# Designing a minibinder against HigA

The target is the addiction module antidote protein HigA from Pseudomonadota.

Target sequence: MKNLEALHPGMVLKTMFLEPLKLSVYRVAKDIHVPQTRLSQIIAGERAITPDTALRLSKYFGLEEIFWLELQAVYDLAKQKALMKEELDAIQPFQPKNL

Starting binder sequence: EEEEEADEEFETFKQLLRILLRAYKKRGRRFSVKIAIEAVRKLGKYYAKNNGDGDENYERVNRLADYFISLIKKVDKRRKKKKKKKQ

Predicted starting complex, target first:
Amino acid sequence: MKNLEALHPGMVLKTMFLEPLKLSVYRVAKDIHVPQTRLSQIIAGERAITPDTALRLSKYFGLEEIFWLELQAVYDLAKQKALMKEELDAIQPFQPKNL
Amino acid sequence: EEEEEADEEFETFKQLLRILLRAYKKRGRRFSVKIAIEAVRKLGKYYAKNNGDGDENYERVNRLADYFISLIKKVDKRRKKKKKKKQ
């Protein structure tokens, strides 16, 4: 579970964009017109990237629109699988007969 | 059976790196090769932090990070050749 924090989209935002480009959370939040606390919570791993924020960040950094949502989905599924492993293991895949 | 949690985390890390590589290939002007390598190593270290050195999961995470770094370097090498040919 603790290893999943490194995979949060906020960690990618911090390590691949803010730090290398010398951008503050304040500057980015101002430039994309969102509250600074929203970005701070995302970077801390406390808030998910919603479609609204994803579109703003992708436009700002020149990325494909799906980039941030894809990262968020990967993280969300990994987290959910860890929480419900036994329940998922109890589900048998649909098996059509005569195939 | 219970080693499946570590395998799932490794597959998740692999998916994340694939997404990053795709973005680097398309938008590499905003990613220097140095920054991309540094980011992959940082993410690998954060992912492996609780496994310690010598752990089998830690080693495979580092191998995967090294592999993606090699792919990033190949993309950068092709870009450098393209720029020199246009001079």

All structures, and whether each change helps or hurts binding, are computed predictions that have not been checked by experiment.

## Helix 1 and the neighboring face of helix 2

Step 1 makes E9Q, Q15M, L20H and Y46F in the starting binder, the first parent, and predicted binding is greatly reduced. In the parent, E9 grazes the target's N-terminus, Q15 rests on target V74, L20 on target M16 and F67, and Y46 on target M11 and T15. A polar histidine may suit the greasy site of L20 poorly, but the variant cannot be placed reliably, so the cause stays open.

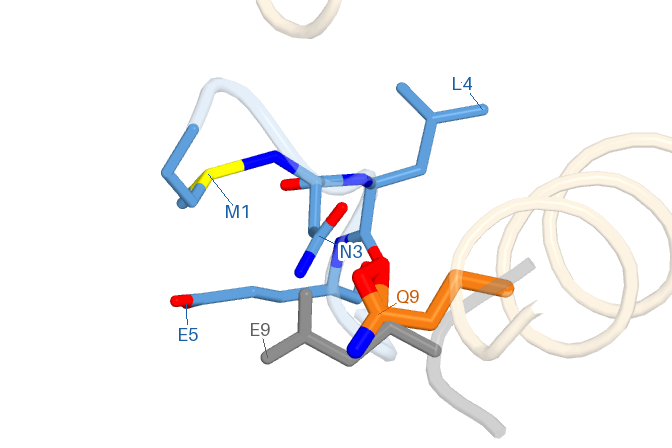
Binder change E9Q beside target M1, N3, L4 and E5, with the old side chain gray, the new one orange and target residues blue. The close-ups each come from a single predicted structure, whose polar contacts are dashed; the text follows the consensus of the predictions, so the two can differ.

Step 2, I19P with A39N, comes out far behind in the prediction. Binder I19 lies against target F67, E70 and L71, and binder A39 against target M16. No dependable complex emerges for the variant. Proline probably disturbs helix 1, and asparagine brings an amide to a nonpolar contact, so either could be responsible.

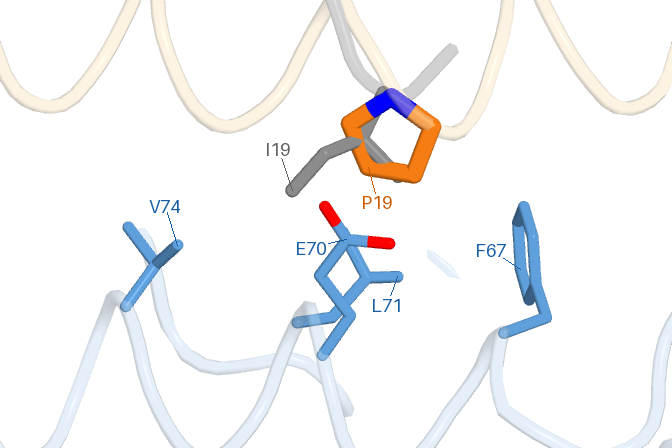
Binder change I19P with target F67, E70, L71 and V74.

Step 3 pairs L16I with A39M, and predicted binding is improved. Binder L16 reaches only target L7, whereas I16 also meets L71 and V74. On helix 2, M39 keeps the contact with target M16 and adds T15. Broader nonpolar contact may explain the gain, and both changes enter the new parent.

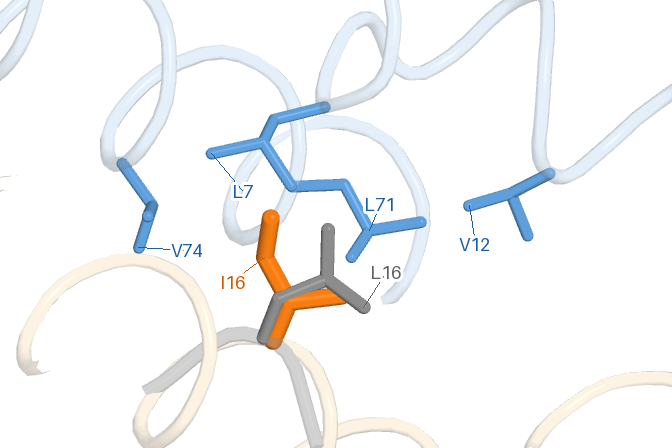
Binder change L16I among target L7, V12, L71 and V74.

Step 4 combines E8Y, L20W, R22Y and M39L and is computed to be strongly unfavorable. The parent's E8 has no stable partner, but its R22 forms salt bridges with target E64 and E70, which tyrosine cannot replace. Tryptophan may also crowd target M16 and F67, and leucine reshapes the contact with target T15 and M16. With no trustworthy model of the variant, these explanations are tentative.

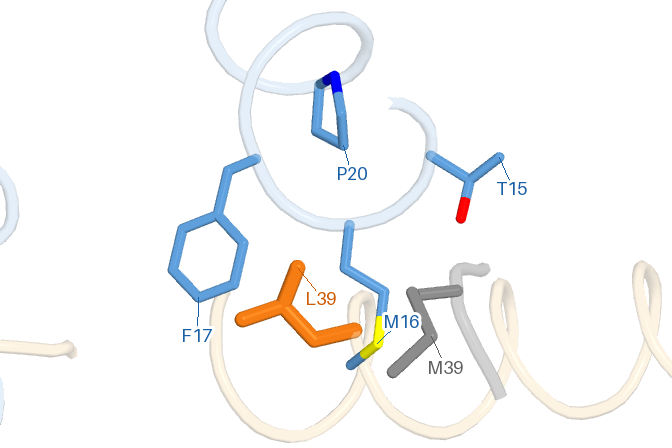
Binder change M39L near target T15, M16, F17 and P20.

In step 5, I19T and Y46F sharply reduce predicted binding. The variant's placement is again uncertain. Threonine offers less nonpolar surface to target F67 and L71, while phenylalanine removes the hydroxyl from a ring lying by target A6 and M11. Both replacements of I19 fare badly, but so do both designs with Y46F, so neither change can be singled out.

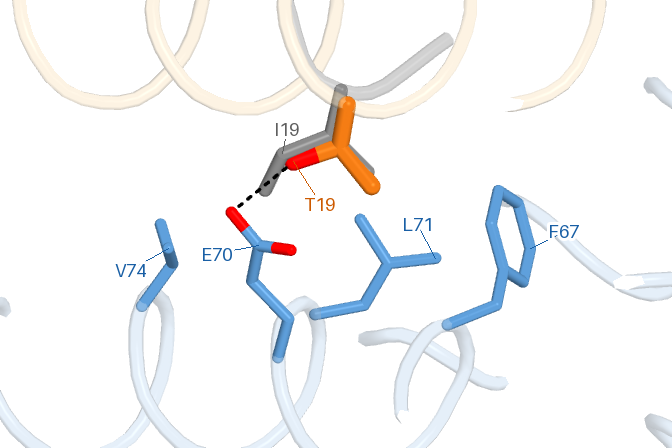
Binder change I19T facing target F67, E70, L71 and V74.

## The target's N-terminus and the surface around M16

Step 6 introduces E9L and M39W, leaving predicted binding essentially unchanged. Binder E9 touches target K2 and L4, while L9 only brushes L4. Binder W39 adds target V12 to the existing T15 and M16 contacts. There seems to be room for a large side chain here, though a gain and a loss could be cancelling. The parent stays.

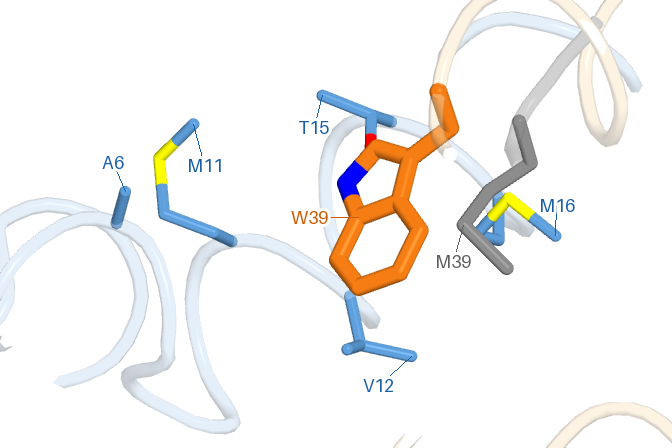
Binder change M39W with target A6, M11, V12, T15 and M16.

Step 7, M39A with N51F, comes out ahead in the prediction and becomes the parent. The restored alanine touches only target M16, but binder L43 now reaches target M11 and V12, and binder Y46 trades target A6 for T15. Binder F51 leans on target N3, where N51 only skimmed K2. The gain may come from the new ring, the resettling of helix 2, or both.

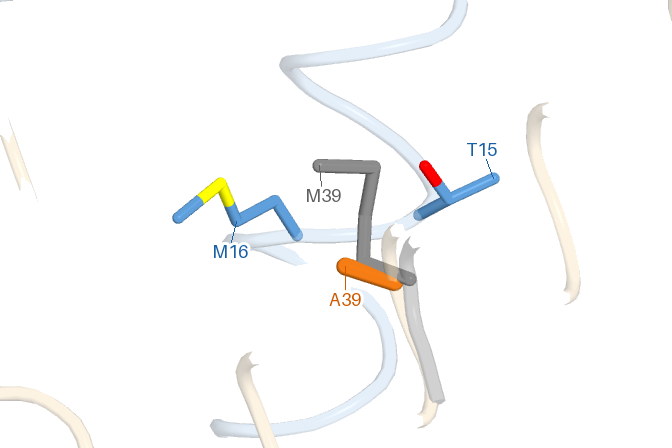
Binder change M39A next to target T15 and M16.

Step 8 tries E9L and F13Q, which are computed to be unfavorable. Binder E9 gives up a hydrogen bond to the target M1 backbone and contacts with N3 and L4, while Q13 lacks the phenylalanine's contact with target L7. Binder Y47 and F51 also let go of target N3, suggesting a looser hold on the whole N-terminal stretch.

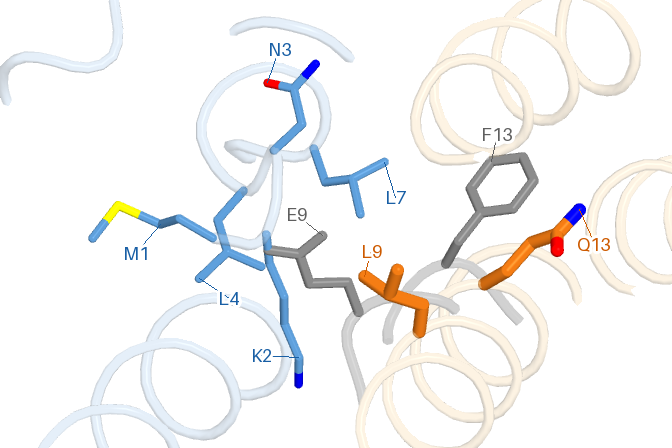
Binder changes E9L and F13Q by target M1, K2, N3, L4 and L7.

With F31L and F51R in step 9, predicted binding is reduced. Binder F31 spans target M16 and F17, but the smaller leucine reaches only M16. Binder R51 stays on target N3 and adds a backbone hydrogen bond, while binder E9 loses target L4. The missing aromatic contact is a plausible cost, though it is not tested alone.

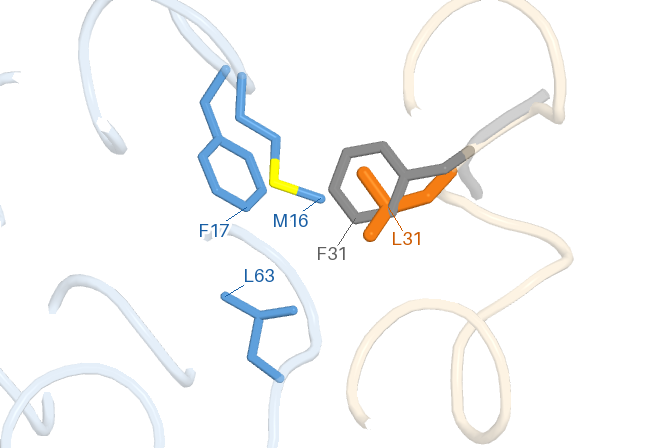
Binder change F31L against target M16, F17 and L63.

## The binder loop and the target backbone around F61

Step 10 makes G28S and I35M, a pair computed to be favorable and carried forward. Binder M35 retains the isoleucine's contact with target P20 and extends to L21, as a longer, flexible side chain can. Neither glycine nor serine at binder position 28 has a lasting partner, but nearby R30 gains a hydrogen bond to the target Y60 backbone and a contact with F61. Either change could contribute.

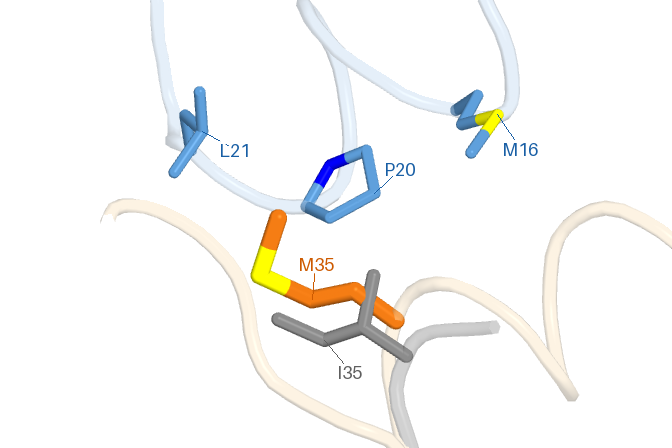
Binder change I35M beside target M16, P20 and L21.

Step 11 brings E1S, I16L, R30T and E38N. Predicted binding is improved, and all four pass into the parent. The binder shifts on the target: T30 hydrogen-bonds to the backbone of target F61, where R30 used Y60, and binder S28 also bonds to the F61 backbone. Binder M35 gains target F17, and binder K42 bonds to the target T15 backbone.

Meanwhile, the restored L16 sits on target V74 instead of L7 and L71, and binder T12 and F13 leave target L7. Binder position 1 remains without a partner, and N38 only skims target T15 and P20. Short hydroxyl side chains may let the loop fit the target backbone more closely, although no single change can be credited.

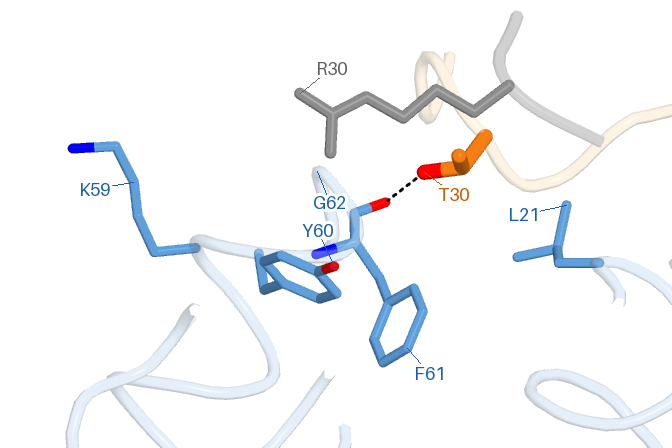
Binder change R30T with target L21, K59, Y60, F61 and G62.

## Contacts along both helices and the loop

Step 12, T12I with D76N, falls behind in the prediction. Binder T12 hardly reaches target V74, whereas I12 settles on target L7. Binder L16 also gains that leucine, while binder Y46 loses it. Position 76, on binder helix 3, has no stable target contact in either form. The contacts do not explain the decline.

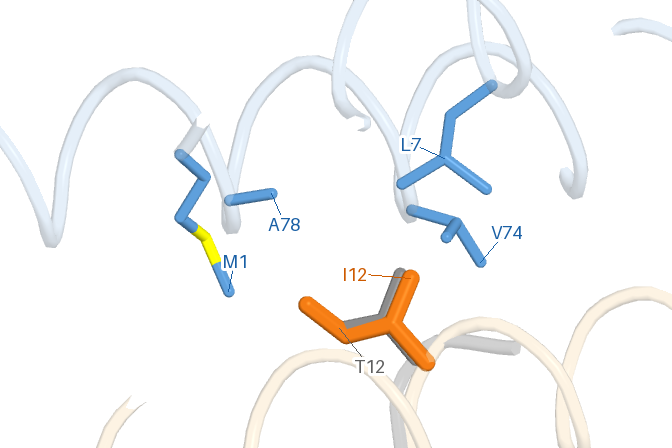
Binder change T12I near target M1, L7, V74 and A78.

Step 13 combines E9L and Y46V, and predicted binding drops. Binder L9 finds target M1, where the glutamate had no regular partner, and V46 touches target A6 in place of the tyrosine's L7. Despite a new salt bridge from binder E8 to target K81, binder L16, M35 and K42 lose their links to target V74, F17 and T15, respectively. The tyrosine may help keep the helices seated.

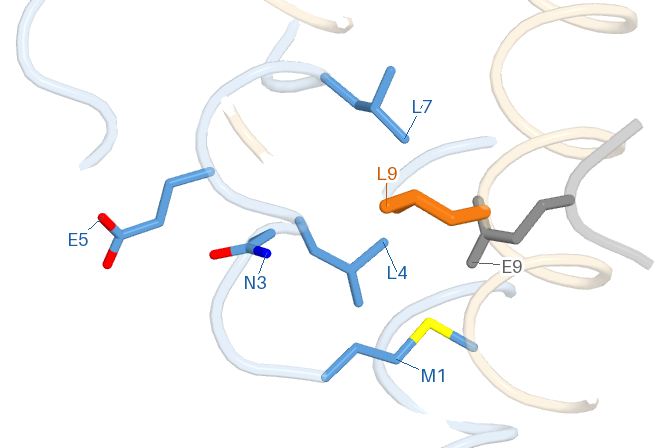
Binder change E9L alongside target M1, N3, L4, E5 and L7.

In step 14, E9K, T30M, M35L and K42T are together computed to be unfavorable. Binder M30 touches target F61 without the threonine's hydrogen bond. Binder T42 meets target M16 but forfeits the lysine's salt bridge to E19 and its bond to the T15 backbone. Binder L35 keeps target F17 and L21 and adds P20, while K9 merely grazes the target's N-terminus. The lost polar interactions probably outweigh the added packing.

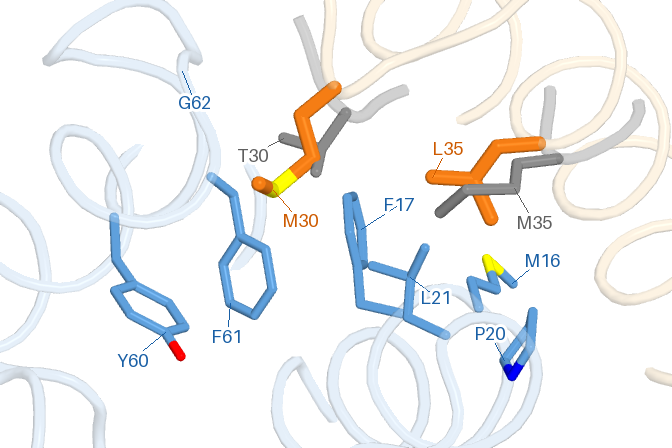
Binder changes M35L and T30M with target F17, P20, L21, F61 and their neighbors.

Step 15, E9K with S28L, comes out far behind in the prediction. The parent's S28 hydrogen-bonds to the backbone of target F61 and G62, while leucine, lacking a hydroxyl, simply rests against G62. Binder position 9 goes from no lasting contact to a faint one with target E5. Losing the serine's bonds is the likelier cause, though E9K may contribute.

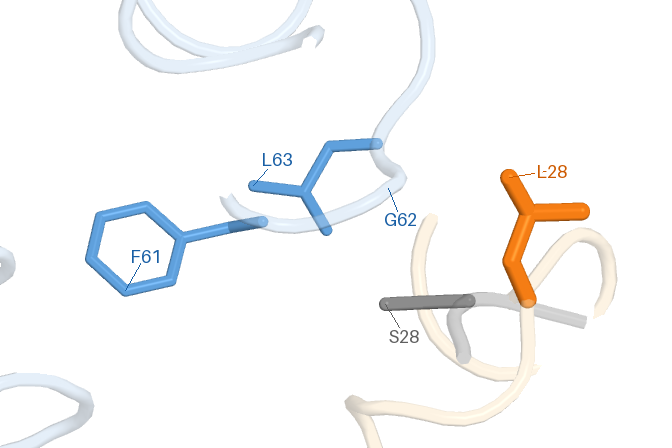
Binder change S28L at target F61, G62 and L63.

Step 16 makes Q15E, L16M, L43A and F51W, and predicted binding is reduced. Binder position 15 stays on target V74, position 16 moves from V74 to L7, and position 43 remains marginal. Binder W51 reaches target N3, which F51 no longer does in this parent. Binder M35 loses target F17 and binder Y46 loses target L7, as in step 13, and this may cost more than the new contacts return.

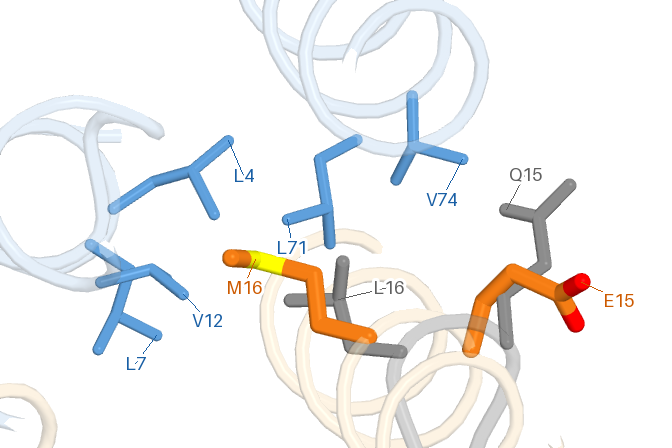
Binder changes L16M and Q15E among target L4, L7, V12, L71 and V74.

## The whole interface

The best design is the parent from step 11, which comes out far ahead of the start in the prediction and has a confidently modelled interface. It carries E1S, G28S, R30T, I35M, E38N and N51F, with positions 16 and 39 back at their original residues.

Final binder sequence: SEEEEADEEFETFKQLLRILLRAYKKRSRTFSVKMAINAVRKLGKYYAKNFGDGDENYERVNRLADYFISLIKKVDKRRKKKKKKKQ

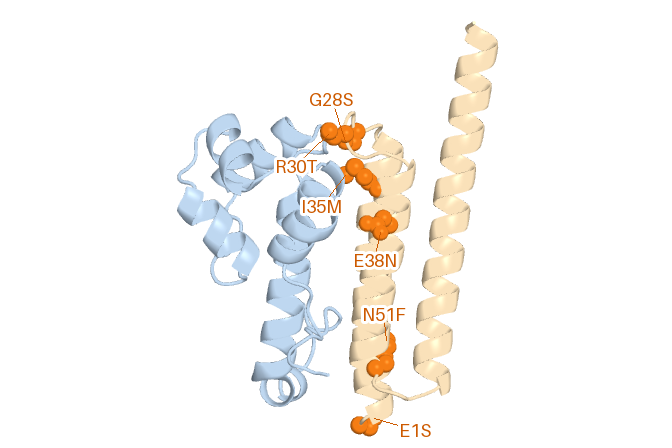
The final complex, with the target pale blue, the binder pale orange and side chains that differ from the start as orange spheres.

The predictions favor a nonpolar center with polar anchors around it, although changes always came in groups, so individual roles are inferred. On binder helix 1, L16, I19, L20 and A23 cover target F67, L71 and V74. The binder's aromatic F31 and flexible M35 meet target F17, and its Y46 lies on target L7. Alanine suffices at binder position 39, against target M16, though larger nonpolar residues can fit.

At the edges, the predictions favor small hydroxyl side chains at binder positions 28 and 30, bonding to the target backbone around F61 and G62. They also favor keeping positive charges at binder positions 22, opposite target E64 and E70, and 42, opposite target E19. They argue against proline or polar residues at binder positions 19 and 20, smaller aliphatic replacements for the rings at 31 and 46, and trading the loop's hydrogen bonds for greasy contacts.